Client: The target is vitellogenin-6 (vit-6) from Caenorhabditis elegans: ANCVVKSTKINTFDQVAYRNQFTPCYSVLAKDCGSEKSEPRFVVLMKKINEKKEWKNVKVVYGENEIEMYKTEEGLICRVNGEEIEYQPESEIEKKQYNIIWLNKNTLKFDSDDVTVQFDGVNARIHLSALYRNQQCGLCGHYDNEKETEFYDAENQENTIPKFAKSYLYKDSKCN

The starting nanobody is: AVQLQASGGGFVQPGGSLRLSCAASGFTFSEYAMGWFRQAPGKEREFVSAIRSSGGYTYYADSVKGRFTISRDNSKNTVYLQMNSLRAEDTATYYCAASHFWPLREYDTYDYWGQGTQVTVSS

Computed backbone of the complex, before any changes:
């Protein structure tokens, strides 16, 4: 299943579309919610990095690794645990648990058995294996084939989209 | 009140080892990720290592990977940093910190901080 995340629109794993605006604070797009709360196998985060452009920063937390992808004037930058990985046309950075693939200078793919994230600096496409059915949470929904309950999980409130989105927002001193 | 009490620092020769401990109180330790940061005089505080709340995942700065090992004992509300093969550049005040949030490599993510313990590596 795929979740498609654009600047102002998210189409969830269950094909529910809604409007969302990103902020300078990270929001959770998709997260392993089937494991213990403190031990998600993956977390996919996104934030806005430019007020006048649709540029985003995506961070993938996967096991002990943090992969950061973001747009600059000179193209898309990828950092693995803080270290920048240079663009190479046919490059593939293979680790035991995941691969990072430059599809071109402006498009990256993080690929693993659990989650795949394709990112071009503005939009993201997230793929989850069927093993995470009913075991994921975030702005991409719950992956439970239930469109009616996509936003009403613990709260059952009529104006749930803004509250739903806020519950996945991480605030800190830099992003207010 | 939240307290993070770091200990185990001291003077050691290059190549030596030290084990730091950080005892926590005033919060539910098993719900927090724990991290170690260090600061040498005149430098900014930098990330050293972190461990998620259950101990299942660990993170290291490249400069310490393979030499330092972070661990935690939730029954004792304590996080540890085993530091082996110490070098002069490891000299710093070491701080432990606790966080609910990600990313764990950034000091602004952490909610609570200890007072630190001094590590000096010199021949």
């Amino acid at each position: 299943a795929n979740c498609v995340v654009k600047s102002t629109k998210i189409n969830t794993f269950d094909q529910v579309a809604y409007r969302n605006q990103f902020t300078p604070c990270y929001s959770v797009l998709a997260k392993d919610c089937g494991s213990e709360k403190s031990e998600p196998r993956f977390v996919v985060l996104m934030k806005k990095i430019n007020e006048k452009k649709e540029w985003k920063n995506v961070k993938v937390v996967y096991g002990e690794n943090e992969i950061e992808m973001y747009k600059t004037e000179e193209g898309l930058i990828c950092r693995v645990n803080g270290e920048e990985i240079e663009y190479q046309p046919e490059s593939e950075i293979e680790k035991k648990q995941y691969n990072i693939i430059w599809l071109n200078k402006n498009t990256l793919k993080f690929d693993s058995d659990d989650v795949t994230v394709q990112f071009d600096g503005v939009n993201a496409r997230i793929h989850l294996s069927a093993l995470y059915r009913n075991q994921q949470c975030g702005l991409c929904g719950h992956y439970d084939n239930e469109k009616e309950t996509e936003f009403y999980d613990a709260e059952n409130q009529e104006n749930t989209i803004p509250k739903f989105a806020k519950s996945y927002l991480y605030k800190d001193s830099k992003c207010n | 009140a939240v307290q993070l009490q770091a200990s185990g620092g001291g003077f050691v020769q290059p190549g030596g080892s030290l084990r730091l401990s950080c005892a926590a109180s005033g919060f539910t330790f098993s719900e927090y990720a724990m991290g170690w940061f260090r600061q040498a005089p005149g430098k900014e505080r930098e990330f050293v290592s972190a461990i998620r709340s259950s101990g299942g995942y660990t993170y290291y700065a490249d400069s310490v990977k393979g030499r330092f090992t972070i661990s935690r004992d939730n029954s004792k509300n304590t996080v540890y940093l085993q530091m082996n093969s110490l070098r002069a550049e490891d000299t710093a005040t070491y701080y432990c910190a606790a966080s609910h949030f990600w990313p764990l490599r950034e000091y602004d993510t952490y909610d609570y901080w200890g007072q630190g313990t001094q590590v000096t590596v010199s021949s």

Consultant: All structures and binding outcomes here are computed, not measured.

Client: Numbering straight along each chain, what does D108E in the nanobody's CDR3 do?

Consultant: It is predicted to bind just as poorly as the start, which remains the parent. The swap lengthens an acidic side chain, but neither design settles reliably on the target, so there are no contacts to compare.

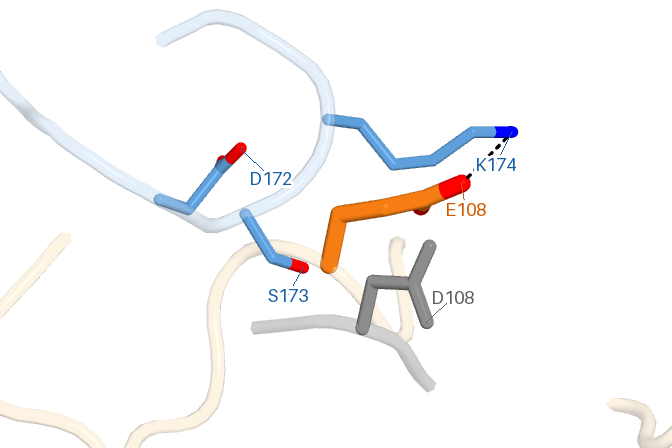
D108E, with the old side chain in gray, the new in orange, and target D172, S173 and K174 in blue. These views use one predicted model apiece and draw its polar contacts as dashes; the text counts only contacts that most of the models share.

Client: What about T58K/D62K/D108E?

Consultant: This mutant is predicted to bind far better and becomes the parent. The nanobody now has a defined position. In CDR2, the backbone of K58 hydrogen-bonds to target E64. Framework K62 rests against target E83, and E108 in CDR3 forms a salt bridge with target K174. Adding lysines and removing an aspartate plausibly suits the acidic patch around target E64 and E83. D108E alone does not help, but no single swap can be credited.

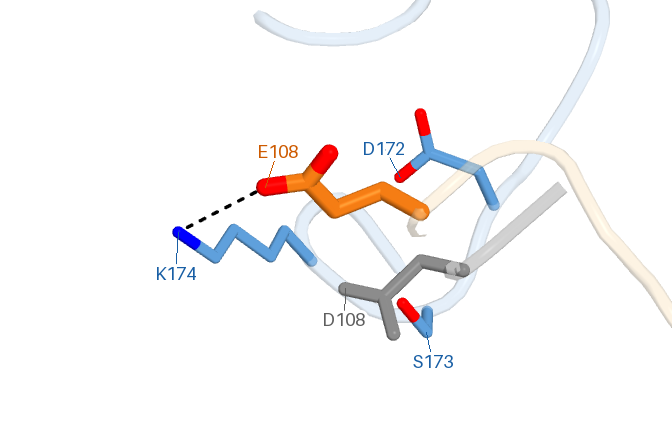
D108E beside target D172, S173 and K174.

Client: How does F101I/W102M in CDR3 fare?

Consultant: It is computed to be strongly unfavorable, so the parent stays. Binder F101 lies against target Y26, V28, L45 and Y170, while isoleucine reaches only Y170. Binder W102 covers target K31, P40 and V43, whereas methionine touches P40 and V61, with a backbone hydrogen bond to Y170. Despite some new hydrogen bonds elsewhere, neighboring CDR3 residues also lose packing. This largely hydrophobic surface probably favors broad rings, though the two swaps cannot be judged separately.

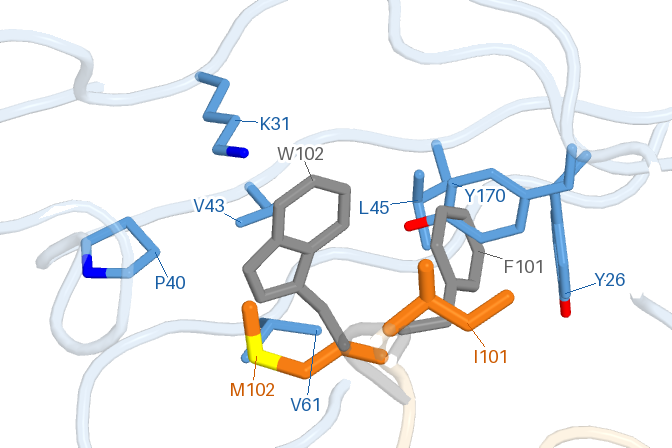
F101I/W102M among target Y26, K31, P40, V43, L45, V61 and Y170.

Client: And F101Y/D111Q, both in CDR3?

Consultant: Predicted binding is about the same, and the parent is kept. The tyrosine holds on to target Y170 and hydrogen-bonds to the backbone of K171, but leaves Y26, V28 and L45. Binder D111 only grazes target Y170, and glutamine finds no lasting partner. Polar gains, including a salt bridge from binder K62 to target E83, may offset the lost packing.

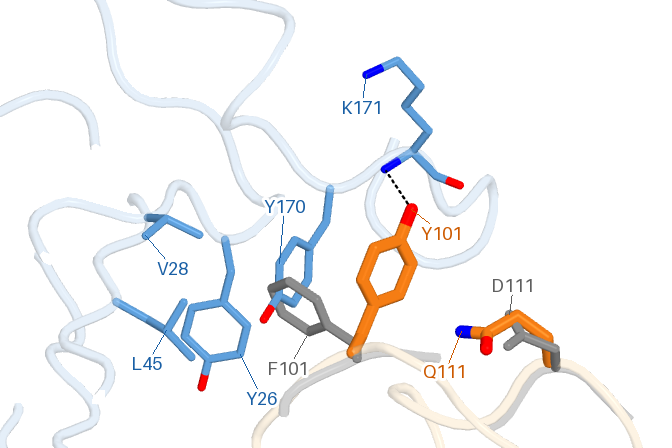
F101Y/D111Q with target Y26, V28, L45, Y170 and K171.

Client: What happens with E31D/D111Q?

Consultant: The pair is computed to be neutral and is not carried forward. Binder position 31, in CDR1, has no consistent target contact with either acid, and position 111 skims target Y170 before and after. Elsewhere, CDR2 gains contacts while CDR3 sheds some, which may even out.

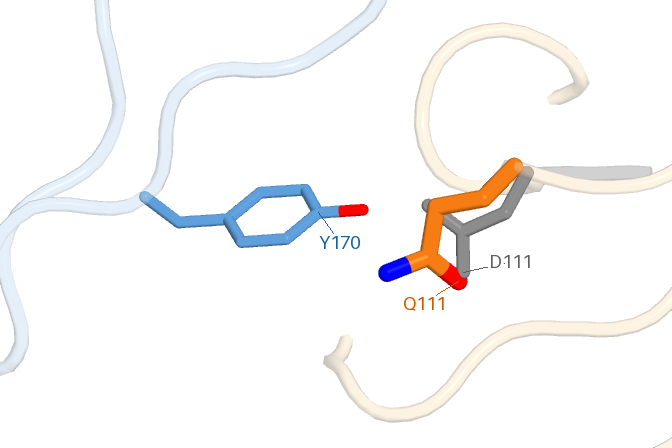
D111Q next to target Y170.

Client: What does K58R/F101Y/L104M give?

Consultant: There is no real change in predicted binding, so the parent stands. Binder position 58 keeps its hydrogen bond to target E64, as does CDR3 position 104 to target E66. Both use the binder's backbone, which may explain why similar side chains are tolerated. Binder Y101 sits against target Y170 and K171, giving up the phenylalanine's contacts with Y26, V28 and L45.

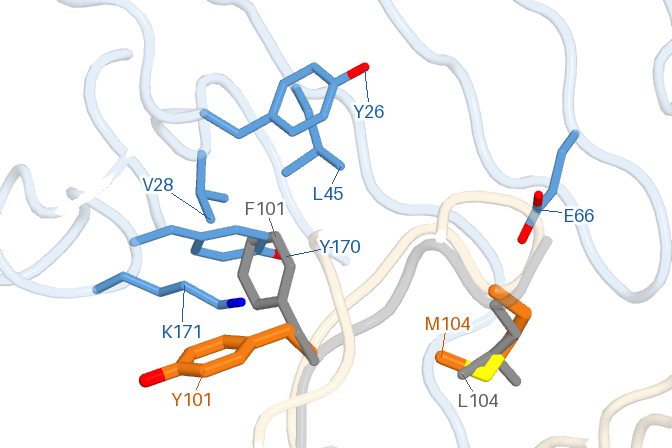
F101Y/L104M with target Y26, V28, L45, E66, Y170 and K171.

Client: How about E31D/L104M?

Consultant: This mutant is predicted to bind slightly better and is the new parent. Binder D31 still has no stable partner, and M104 makes the same backbone hydrogen bond to target E66 as leucine. The contacts do not explain the small gain.

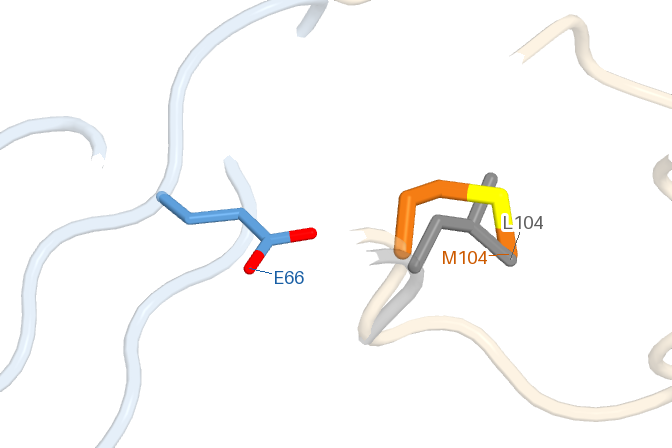
L104M beside target E66.

Client: What does F101Y do alone on this parent?

Consultant: It is computed to make little difference and is not kept. The ring at binder position 101 stays on target Y170 but loses Y26 and L45. Meanwhile, binder W102 picks up target V61 and a backbone hydrogen bond to Y170, and binder P103 loses target L45. The loop seems to exchange one set of contacts for a comparable one.

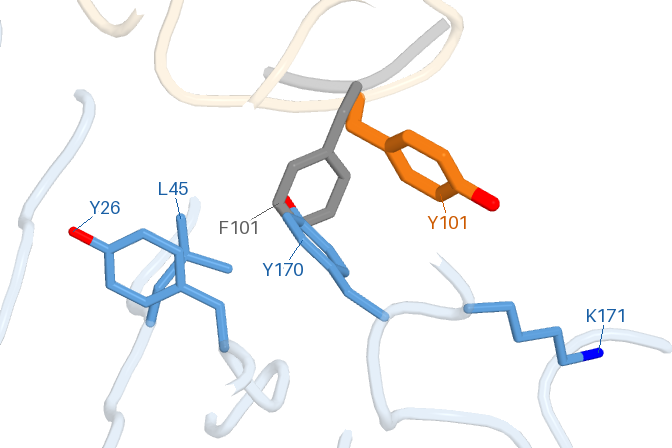
F101Y with target Y26, L45, Y170 and K171.

Client: And T109I/D111Q in CDR3?

Consultant: Predicted binding stays level, leaving the parent in place. Like threonine, isoleucine at binder position 109 leans on target Y170 and hydrogen-bonds to it through the backbone, so the threonine hydroxyl appears dispensable. Binder position 111 still only brushes that tyrosine. In CDR2, R52 loses its salt bridge to target E39 while other hydrogen bonds form nearby.

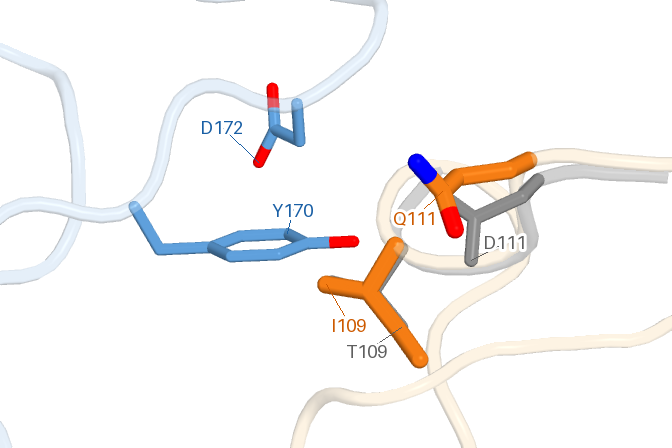
T109I/D111Q near target Y170 and D172.

Client: What about F101Y/T109I?

Consultant: The mutant is predicted to bind about as well as the parent, which is retained. Binder Y101 touches target Y170 and K174, leaving Y26 and L45. Binder I109 stays against target Y170 but lacks the threonine's backbone hydrogen bond. New packing, such as binder Y59 against target E66, may compensate.

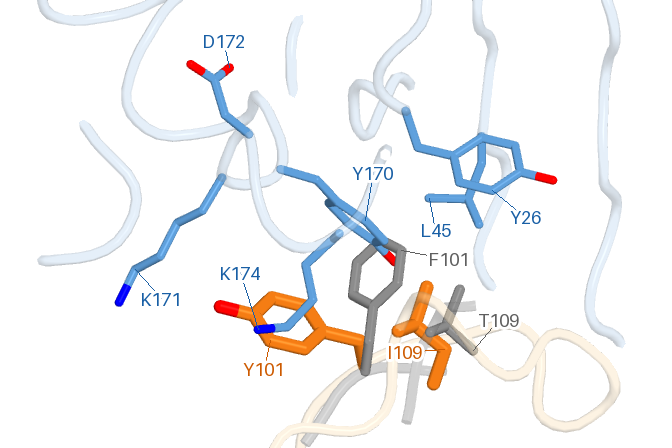
F101Y/T109I with target Y26, L45, Y170, K171, D172 and K174.

Client: And F101Y/T109I/D111Q?

Consultant: It is computed to be slightly favorable, and all three swaps pass into the parent. Binder Y101 now lies against target Y170 and D172 and hydrogen-bonds to the backbone of K171 and D172. Binder I109 loses the backbone bond but spans target Y170 and Y26, a residue that the ring at 101 has left. Binder Q111 meets target D172, where a neutral amide should fit more comfortably than another acid. The smaller combinations tried are neutral, so the modest gain seems to depend on the swaps acting together.

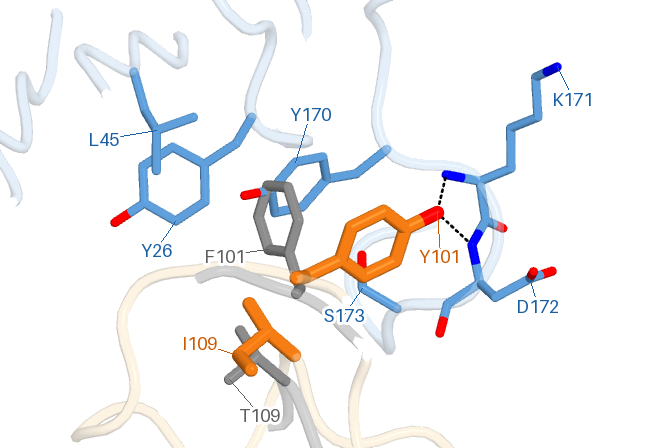
F101Y/T109I with target Y26, L45, Y170, K171, D172 and S173.

Client: How does S30D/M104Q/I109T fare?

Consultant: It is predicted to bind far worse and is dropped. The nanobody can no longer be placed with confidence. In the parent, S30 in CDR1 has no regular contact, M104 bonds to target E66 through its backbone, and I109 sits on target Y26 and Y170. Making both CDR3 side chains more polar may unsettle the loop, but the cause is not isolated.

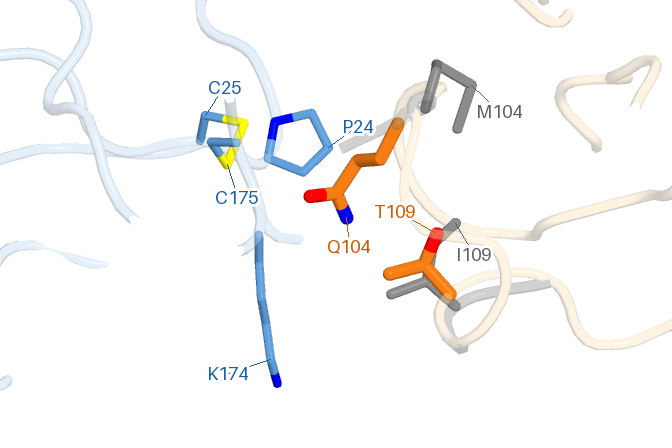
M104Q/I109T, with the parent laid onto the mutant's pose, near target P24, C25, K174 and C175.

Client: What does R52H/E106W do?

Consultant: This pair is computed to be highly unfavorable, so the parent is unchanged. In the parent, R52 in CDR2 forms a salt bridge with target E39. E106 in CDR3 forms one with target K59 and hydrogen-bonds to target Y26, although it also lies near the like-charged E68. The mutant has no dependable binding position. Histidine is shorter than arginine and mostly neutral, and tryptophan is bulky and uncharged, so lost charge pairing is a likely cause. Either swap, or both, could be responsible.

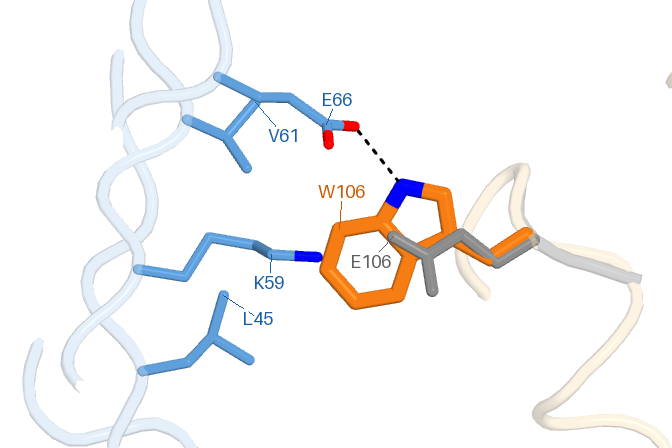
E106W, with the parent laid onto the mutant's pose, near target L45, K59, V61 and E66.

Client: And S30D/A33T in CDR1?

Consultant: The mutant is predicted to bind worse and is set aside. Neither position engages the target consistently, before or after. Yet binder Y101 loses its hold on target D172 and binder Y59 leaves target E66, while binder P103 gains some packing. The effect is presumably indirect, perhaps through the way CDR1 supports the other loops.

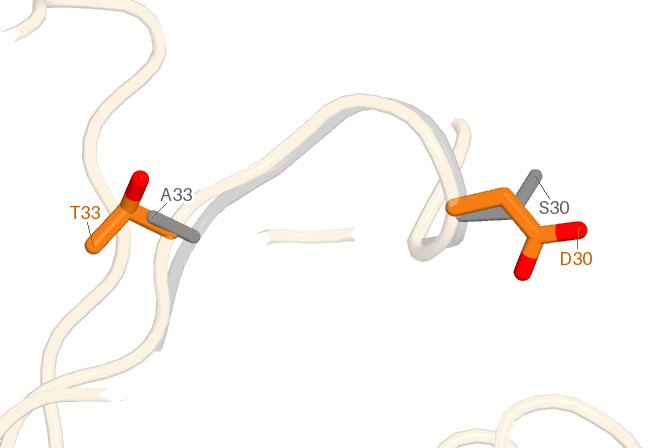
S30D/A33T, with no target residue close enough to draw.

Client: Which design comes out best overall?

Consultant: The one carrying E31D/T58K/D62K/F101Y/L104M/D108E/T109I/D111Q, which has a confidently modelled interface and is predicted to bind far better than the start.

Its sequence is: AVQLQASGGGFVQPGGSLRLSCAASGFTFSDYAMGWFRQAPGKEREFVSAIRSSGGYKYYAKSVKGRFTISRDNSKNTVYLQMNSLRAEDTATYYCAASHYWPMREYEIYQYWGQGTQVTVSS

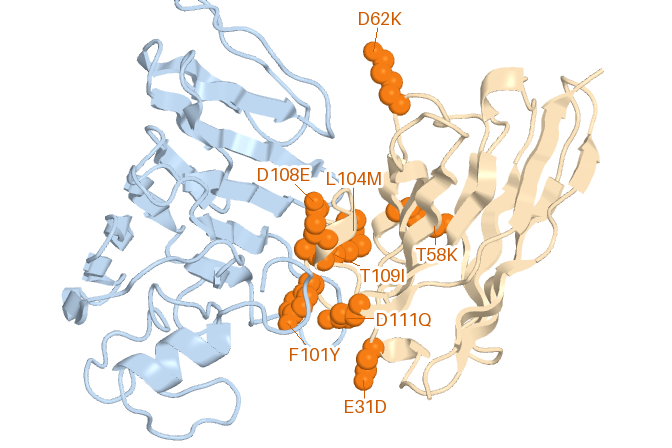
The final complex, with the target in pale blue, the binder in pale orange and side chains that differ from the start as orange spheres.

Client: So what does this target want from a binder?

Consultant: The predictions favor an aromatic CDR3 surrounded by complementary charges. Binder position 101 suits phenylalanine or tyrosine against target Y170, and binder W102 covers target K31, P40, V43 and V61. Binder P103 and I109 add nonpolar packing against target Y26.

Around this core, binder R52 pairs with target E39, which also takes hydrogen bonds from binder S53 and S54. Binder R105 pairs with target E66, and binder E106 with target K59, while binder Y57 and Y59 lie along target E64. The largest predicted gain comes with K58, K62 and E108 together in the binder, facing target E64, E83 and K174 respectively. Binder positions 58 and 104 bond through their backbones and accept similar side chains.

The predictions argue against replacing both rings at binder positions 101 and 102 with aliphatic side chains, or removing the charges at 52 and 106 together. They also disfavor S30D combined with either A33T or M104Q/I109T, so even positions away from the contact surface call for care.